The target is a tyrosine specific protein phosphatases domain-containing protein from a Euryarchaeota archaeon.

Target sequence: MVMMFYTIDGGRIAGIPGPAYMEWDFARLRKMGYSVVVSLECDRLNTFEIEDAGFEHKKICVEDFTAPTLDQIDEFLAFVGTKVAEGKKVLVHCFAGRGRTGTMLAAYLIRQGMHADAAIREIREKAYAAYGSVRGVIEPEQEEILAHFWRRDRGLGPSNPT

Starting minibinder sequence: GYEAFRIMVRDAIEFTEENPDDVEKGFELLYQAMKEAKKNGAITKWMIKKFHEAEKILDFAQNDDDLEKVRQITLEVLNEILKIIQ

However plausible they look, the structures and binding effects that follow are all computed, not measured.

## Candidate 1: D59L

We begin on helix 3 of the binder, where D59 hydrogen-bonds to the target's Y21 and forms salt bridges with its R98 and R135. The predicted binding call for D59L is a loss.

The mutant cannot be placed on the target with confidence, so we have no new contacts to inspect. Presumably a hydrocarbon side chain leaves those polar partners unsatisfied. The starting design remains the current lead.

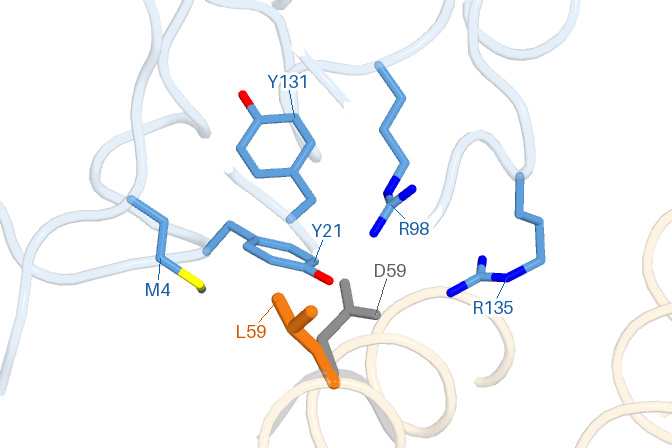
D59L beside target residues Y21, R98 and R135, with the old side chain in gray, the new one in orange and the target's residues in blue. Here and below, any dashes link polar atoms that lie close in one sampled model; the discussion ignores those that don't recur across predictions.

## Candidate 2: K56I

One turn back along the helix, the binder's K56 rests against the target's Y21. The computed outcome of K56I is a large gain in binding.

Isoleucine keeps that contact and also reaches the target's F95. A branched, nonpolar side chain probably suits these aromatic rings better than a flexible, charged lysine. Other contacts shift too: the binder's K35 gains a salt bridge to target E141, while its Y31 loses a hydrogen bond to target E139. We carry K56I forward.

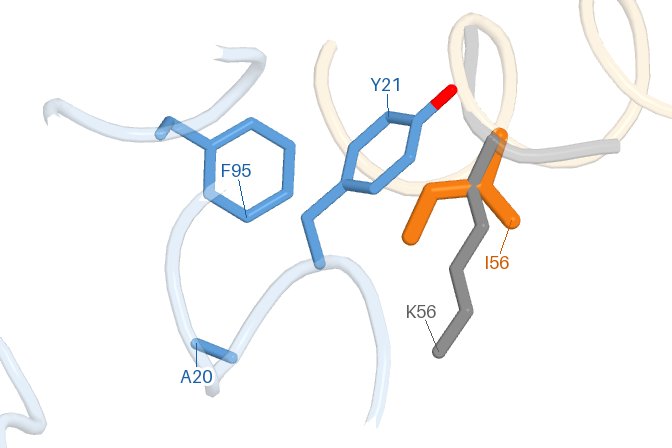
K56I with target residues A20, Y21 and F95.

## Candidate 3: H52F

In the current lead, H52 on helix 3 hydrogen-bonds to the target's R44 and D64 and leans on its F95. If the binder undergoes H52F, the complex is expected to form about as readily as before.

Phenylalanine lies against those same residues and the target's F65, but cannot make the hydrogen bonds. Added packing may simply offset the lost polar contacts. We keep histidine.

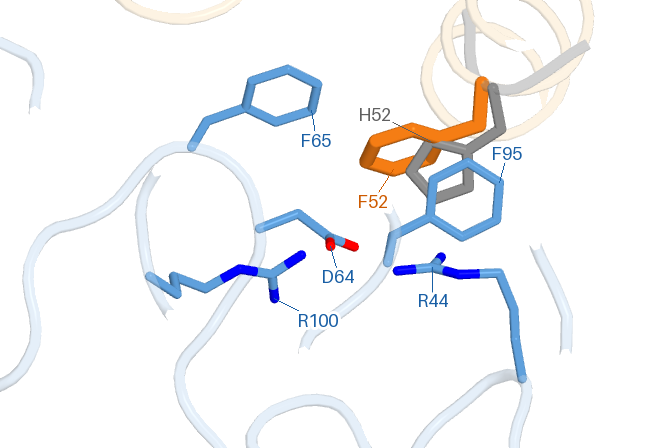
H52F among target residues R44, D64, F65 and F95.

## Candidate 4: Q32Y

Now we cross to binder helix 2, where Q32 only grazes the target's E139. The predicted effect of Q32Y on affinity is detrimental.

Tyrosine makes no more of that contact than glutamine does. Meanwhile the binder's K35 loses its salt bridge to target E139, and its K38 comes off target F65, although its E24 gains a salt bridge to target R135. The bulky ring may unsettle its neighbors while adding little itself. Glutamine stays.

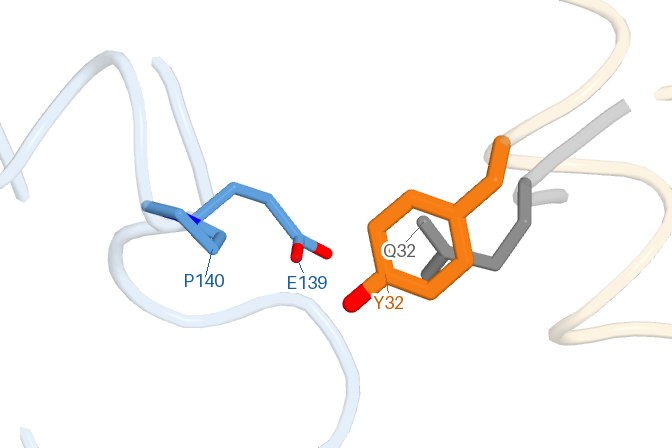
Q32Y near target residues E139 and P140.

## Candidate 5: Y31H

Next door, the binder's Y31 sits against the target's F65 and E139. For Y31H, the modelled binding call is a gain.

Histidine touches the same partners, so the visible differences lie elsewhere. Binder Q32 now hydrogen-bonds to target E139. Around target R135, the binder gains a salt bridge from E24 and packing from L58, and loses the salt bridge from E55. Perhaps the smaller ring lets the helices settle more comfortably. Y31H joins K56I in the current lead.

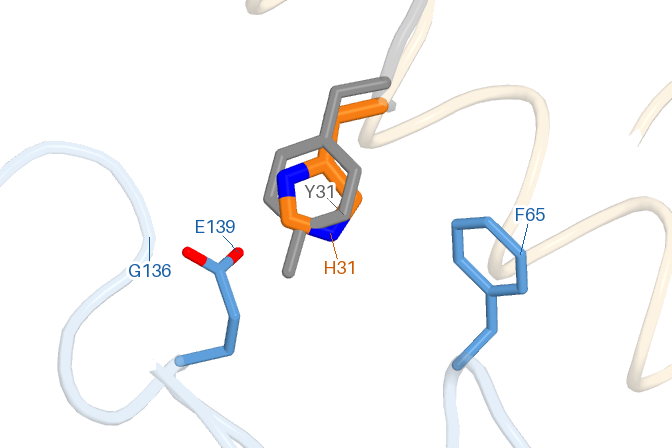
Y31H with target residues F65, G136 and E139.

## Candidate 6: K38A/I48T

Here two binder residues change together. K38, on helix 2, forms a salt bridge with the target's E63 and touches its F65 and T66, while I48, on helix 3, also meets F65. The predicted outcome of K38A/I48T is no real change in binding.

Alanine hardly reaches the target, but threonine still contacts F65. Elsewhere, binder H52 gains a hydrogen bond to target R44, and binder E55 regains its salt bridge to target R135. Either the lysine's contacts are worth little or other changes compensate. Neither mutation is kept.

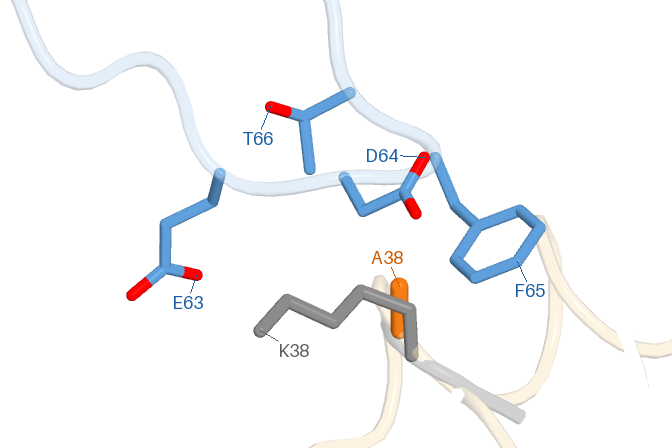
K38A facing target residues E63, D64, F65 and T66.

## Candidate 7: F51Y

The binder's F51, on helix 3, is another of the side chains surrounding target F65. With F51Y, the complex is predicted to form less readily.

The ring still meets F65, but the binder's E24 salt bridge and L58 packing with target R135 disappear, as does its Q32 hydrogen bond to target E139. Binder E55 does recover its salt bridge. One reading is that the added hydroxyl fits poorly in a nonpolar cluster and nudges the binder out of position. We keep phenylalanine.

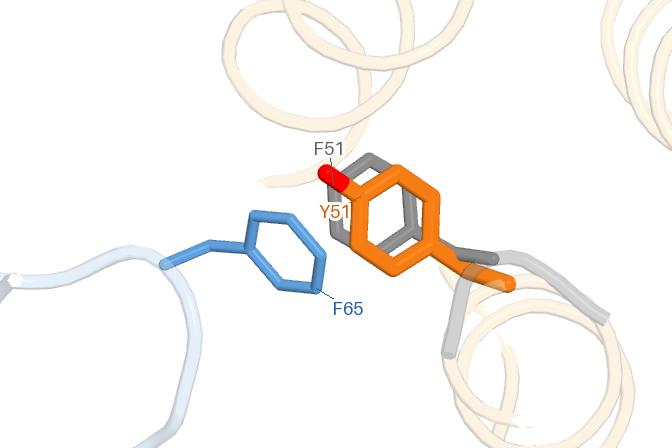
F51Y beside target residue F65.

## Candidate 8: I48V

Let's return to the binder's I48, which touches target F65, and shorten it by one carbon. From I48V, essentially no effect on affinity is expected.

Valine maintains the contact, and the rest of the interface is unchanged. Together with the earlier threonine, this suggests that a smaller branched side chain is enough here. The current lead stands.

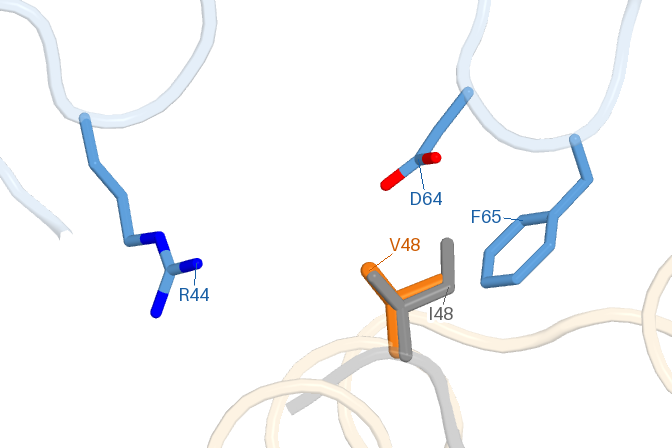
I48V with target residues R44, D64 and F65.

## Candidate 9: I43Y

From the loop between binder helices 2 and 3, I43 also presses against target F65. The computed binding call for I43Y is a large loss.

Tyrosine finds no lasting contact with the target, and the binder's K38 loses its hold on F65 as well. Most likely the ring is too large for the space isoleucine fills, and disrupts the packing around it. Isoleucine stays.

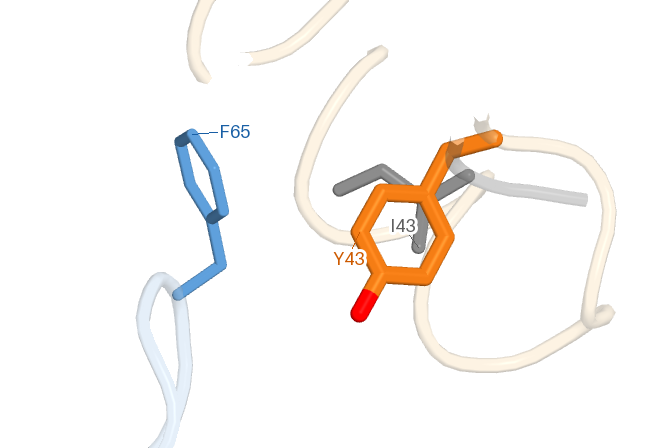
I43Y and target residue F65.

## Candidate 10: L58V

Along binder helix 3, L58 lies against the target's R135. The modelled outcome of L58V is binding much as before.

The shorter valine only brushes the arginine, and the binder's E24 loses its salt bridge there. However, binder E55 now packs against R135 and pairs with its charge. This arginine seems able to trade partners at little cost. We stay with leucine.

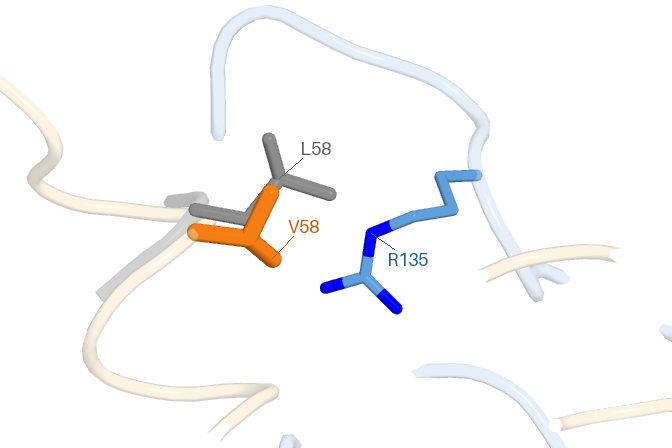
L58V beside target residue R135.

## Candidate 11: K69E

Over on binder helix 4, K69 makes no sustained contact with the target. If the binder undergoes K69E, the complex is predicted to form about as readily.

Glutamate makes no sustained contact either, and the interface is undisturbed. The charge reversal is probably too far from the target to matter, and we leave it behind.

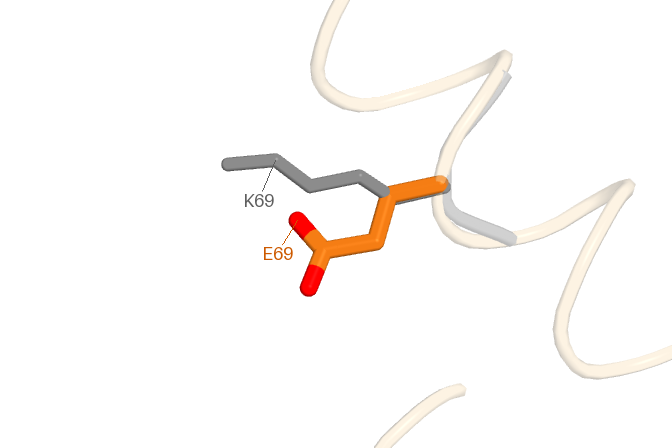
K69E, with no target residue close enough to be drawn.

## Candidate 12: F51L/E55I

Both of these mutations sit on binder helix 3. F51 contacts target F65, while E55 lightly touches the target's F95, A96, R98 and R135. The expected effect of F51L/E55I on affinity is strongly detrimental.

Leucine still reaches F65, and isoleucine settles against F95. But the binder's H31 and Q32 lose their contacts with target E139, and its E24 loses the salt bridge to R135. Removing an aromatic ring could hurt, as could removing an acid near arginines; we cannot separate the two. Neither goes forward.

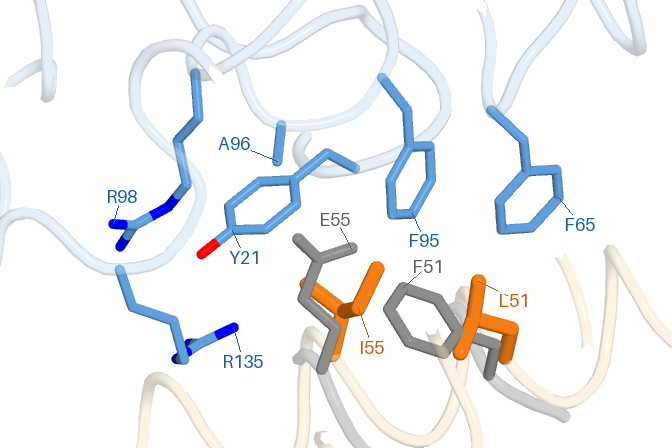
F51L/E55I with target residues F65, F95, A96, R98 and R135.

## Candidate 13: H31Y/L58Q

This candidate restores tyrosine at binder position 31, where histidine touches target F65 and E139, and replaces the binder's L58, which rests on target R135. The predicted call for H31Y/L58Q is a large loss of binding.

Tyrosine keeps the same partners, glutamine scarcely reaches R135, and binder E24 and Q32 lose their polar links to the target. Undoing the earlier histidine gain plausibly explains some of this, but glutamine's share is unknown. The current lead is unchanged.

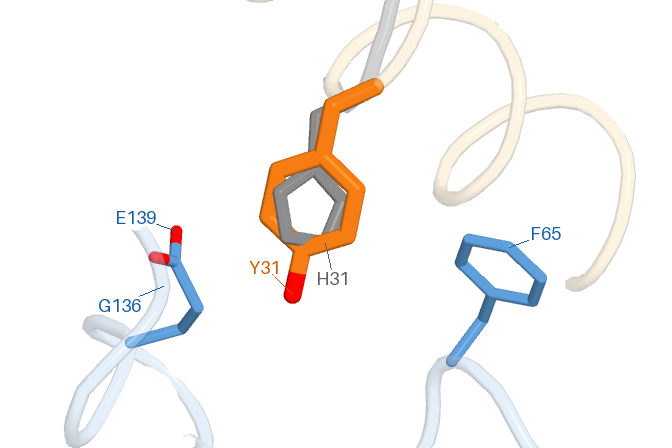
H31Y with target residues F65, G136 and E139.

## Candidate 14: D59Q

We come back to the binder's D59, still hydrogen-bonded to target Y21 and paired with target R98 and R135. The computed outcome of D59Q is no real change in binding.

Glutamine gives up the salt bridges, but hydrogen-bonds to the target's R98 and the backbone of its Y131, and packs against its M4 and Y21. Compare that with leucine: the position appears to need hydrogen bonding more than a negative charge. We keep aspartate.

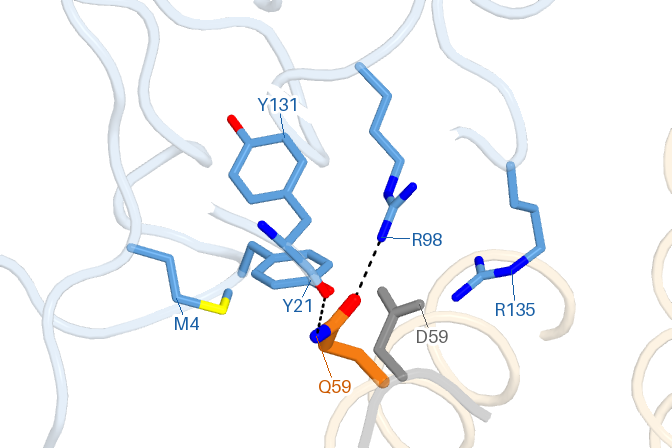
D59Q among target residues M4, Y21, R98, Y131 and R135.

## Candidate 15: K35R/E55K

On binder helix 2, K35 touches target F65 and forms salt bridges with target E139 and E141. The binder's E55 sits at the fringe of target R98 and R135. With K35R/E55K, the complex is expected to form far less readily.

The new arginine keeps only the bridge to E139. The new lysine contacts target A96 and brings its positive charge close to R98 and R135. Repulsion is a likely contributor, though the contacts lost at position 35 may matter too. Both mutations are dropped.

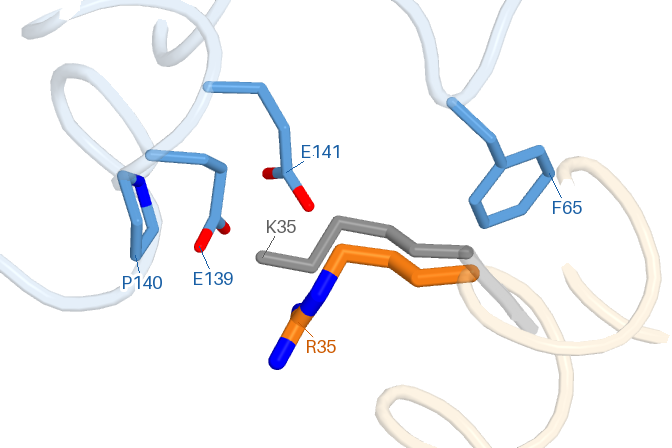
K35R with target residues F65, E139, P140 and E141.

## Candidate 16: E24W/K49D

The binder's E24, on helix 2, lies against target R135 and forms a salt bridge with it. Its K49, on helix 3, has no stable target partner. The predicted effect of E24W/K49D on affinity is beneficial.

Tryptophan packs against R135, and aspartate makes a new salt bridge with target R44. Binder E55 pairs with R135 again, while binder L58 loses contact with it. An aromatic face suits arginine, and so does a nearby acid, so either mutation or both could be responsible. We carry both forward.

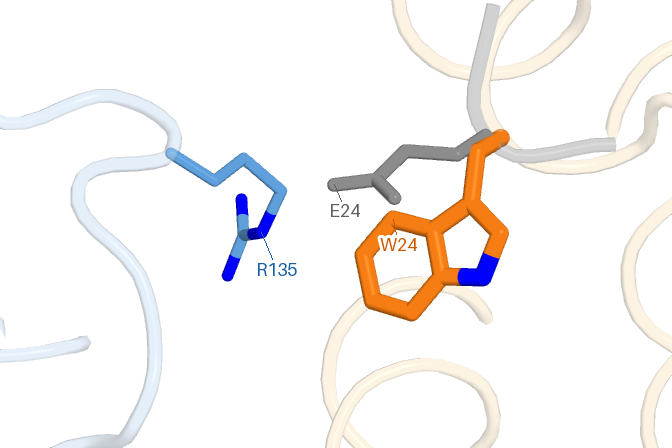
E24W beside target residue R135.

## The resulting design

The best design overall is K56I/Y31H/E24W/K49D. It is predicted to bind far better than the start, and its interface is modelled with confidence.

Final sequence: GYEAFRIMVRDAIEFTEENPDDVWKGFELLHQAMKEAKKNGAITKWMIDKFHEAEIILDFAQNDDDLEKVRQITLEVLNEILKIIQ

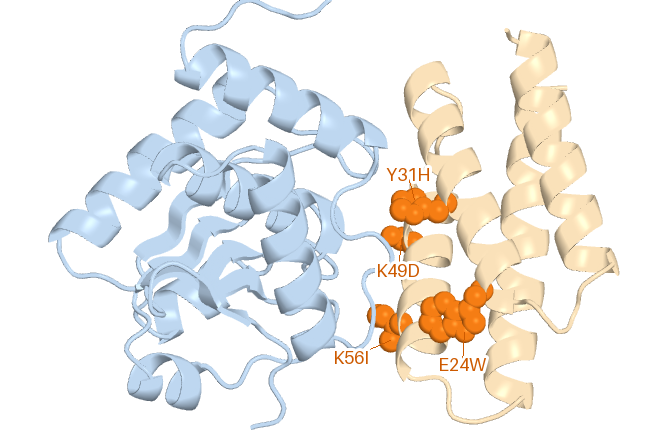
The whole final complex, with the target in pale blue, the binder in pale orange and side chains that differ from the start as orange spheres.

So what does this target want? First, the predictions favor a snug enclosure for its F65, built from binder H31, M34, I43, I48 and F51 along with K35 and K38. Position 48 tolerates a smaller side chain, but tyrosine is disfavored at 31, 43 and 51. They also favor nonpolar packing around target Y21, with binder I56 spanning to target F95 and binder F60 reaching target M4 and M22.

Around that packing, they favor complementary polar groups. Binder Q32 and K35 serve the target's acidic E139 and E141 patch. The target's R98 and R135 are best met by a hydrogen-bonding residue at binder position 59 and probably an acid at 55. Binder W24 against target R135 and binder D49 against target R44 are supported as a pair. The predictions argue against tyrosine at binder position 32, leucine at 59 and, with the caution due to double mutants, a nonpolar or positive side chain at 55.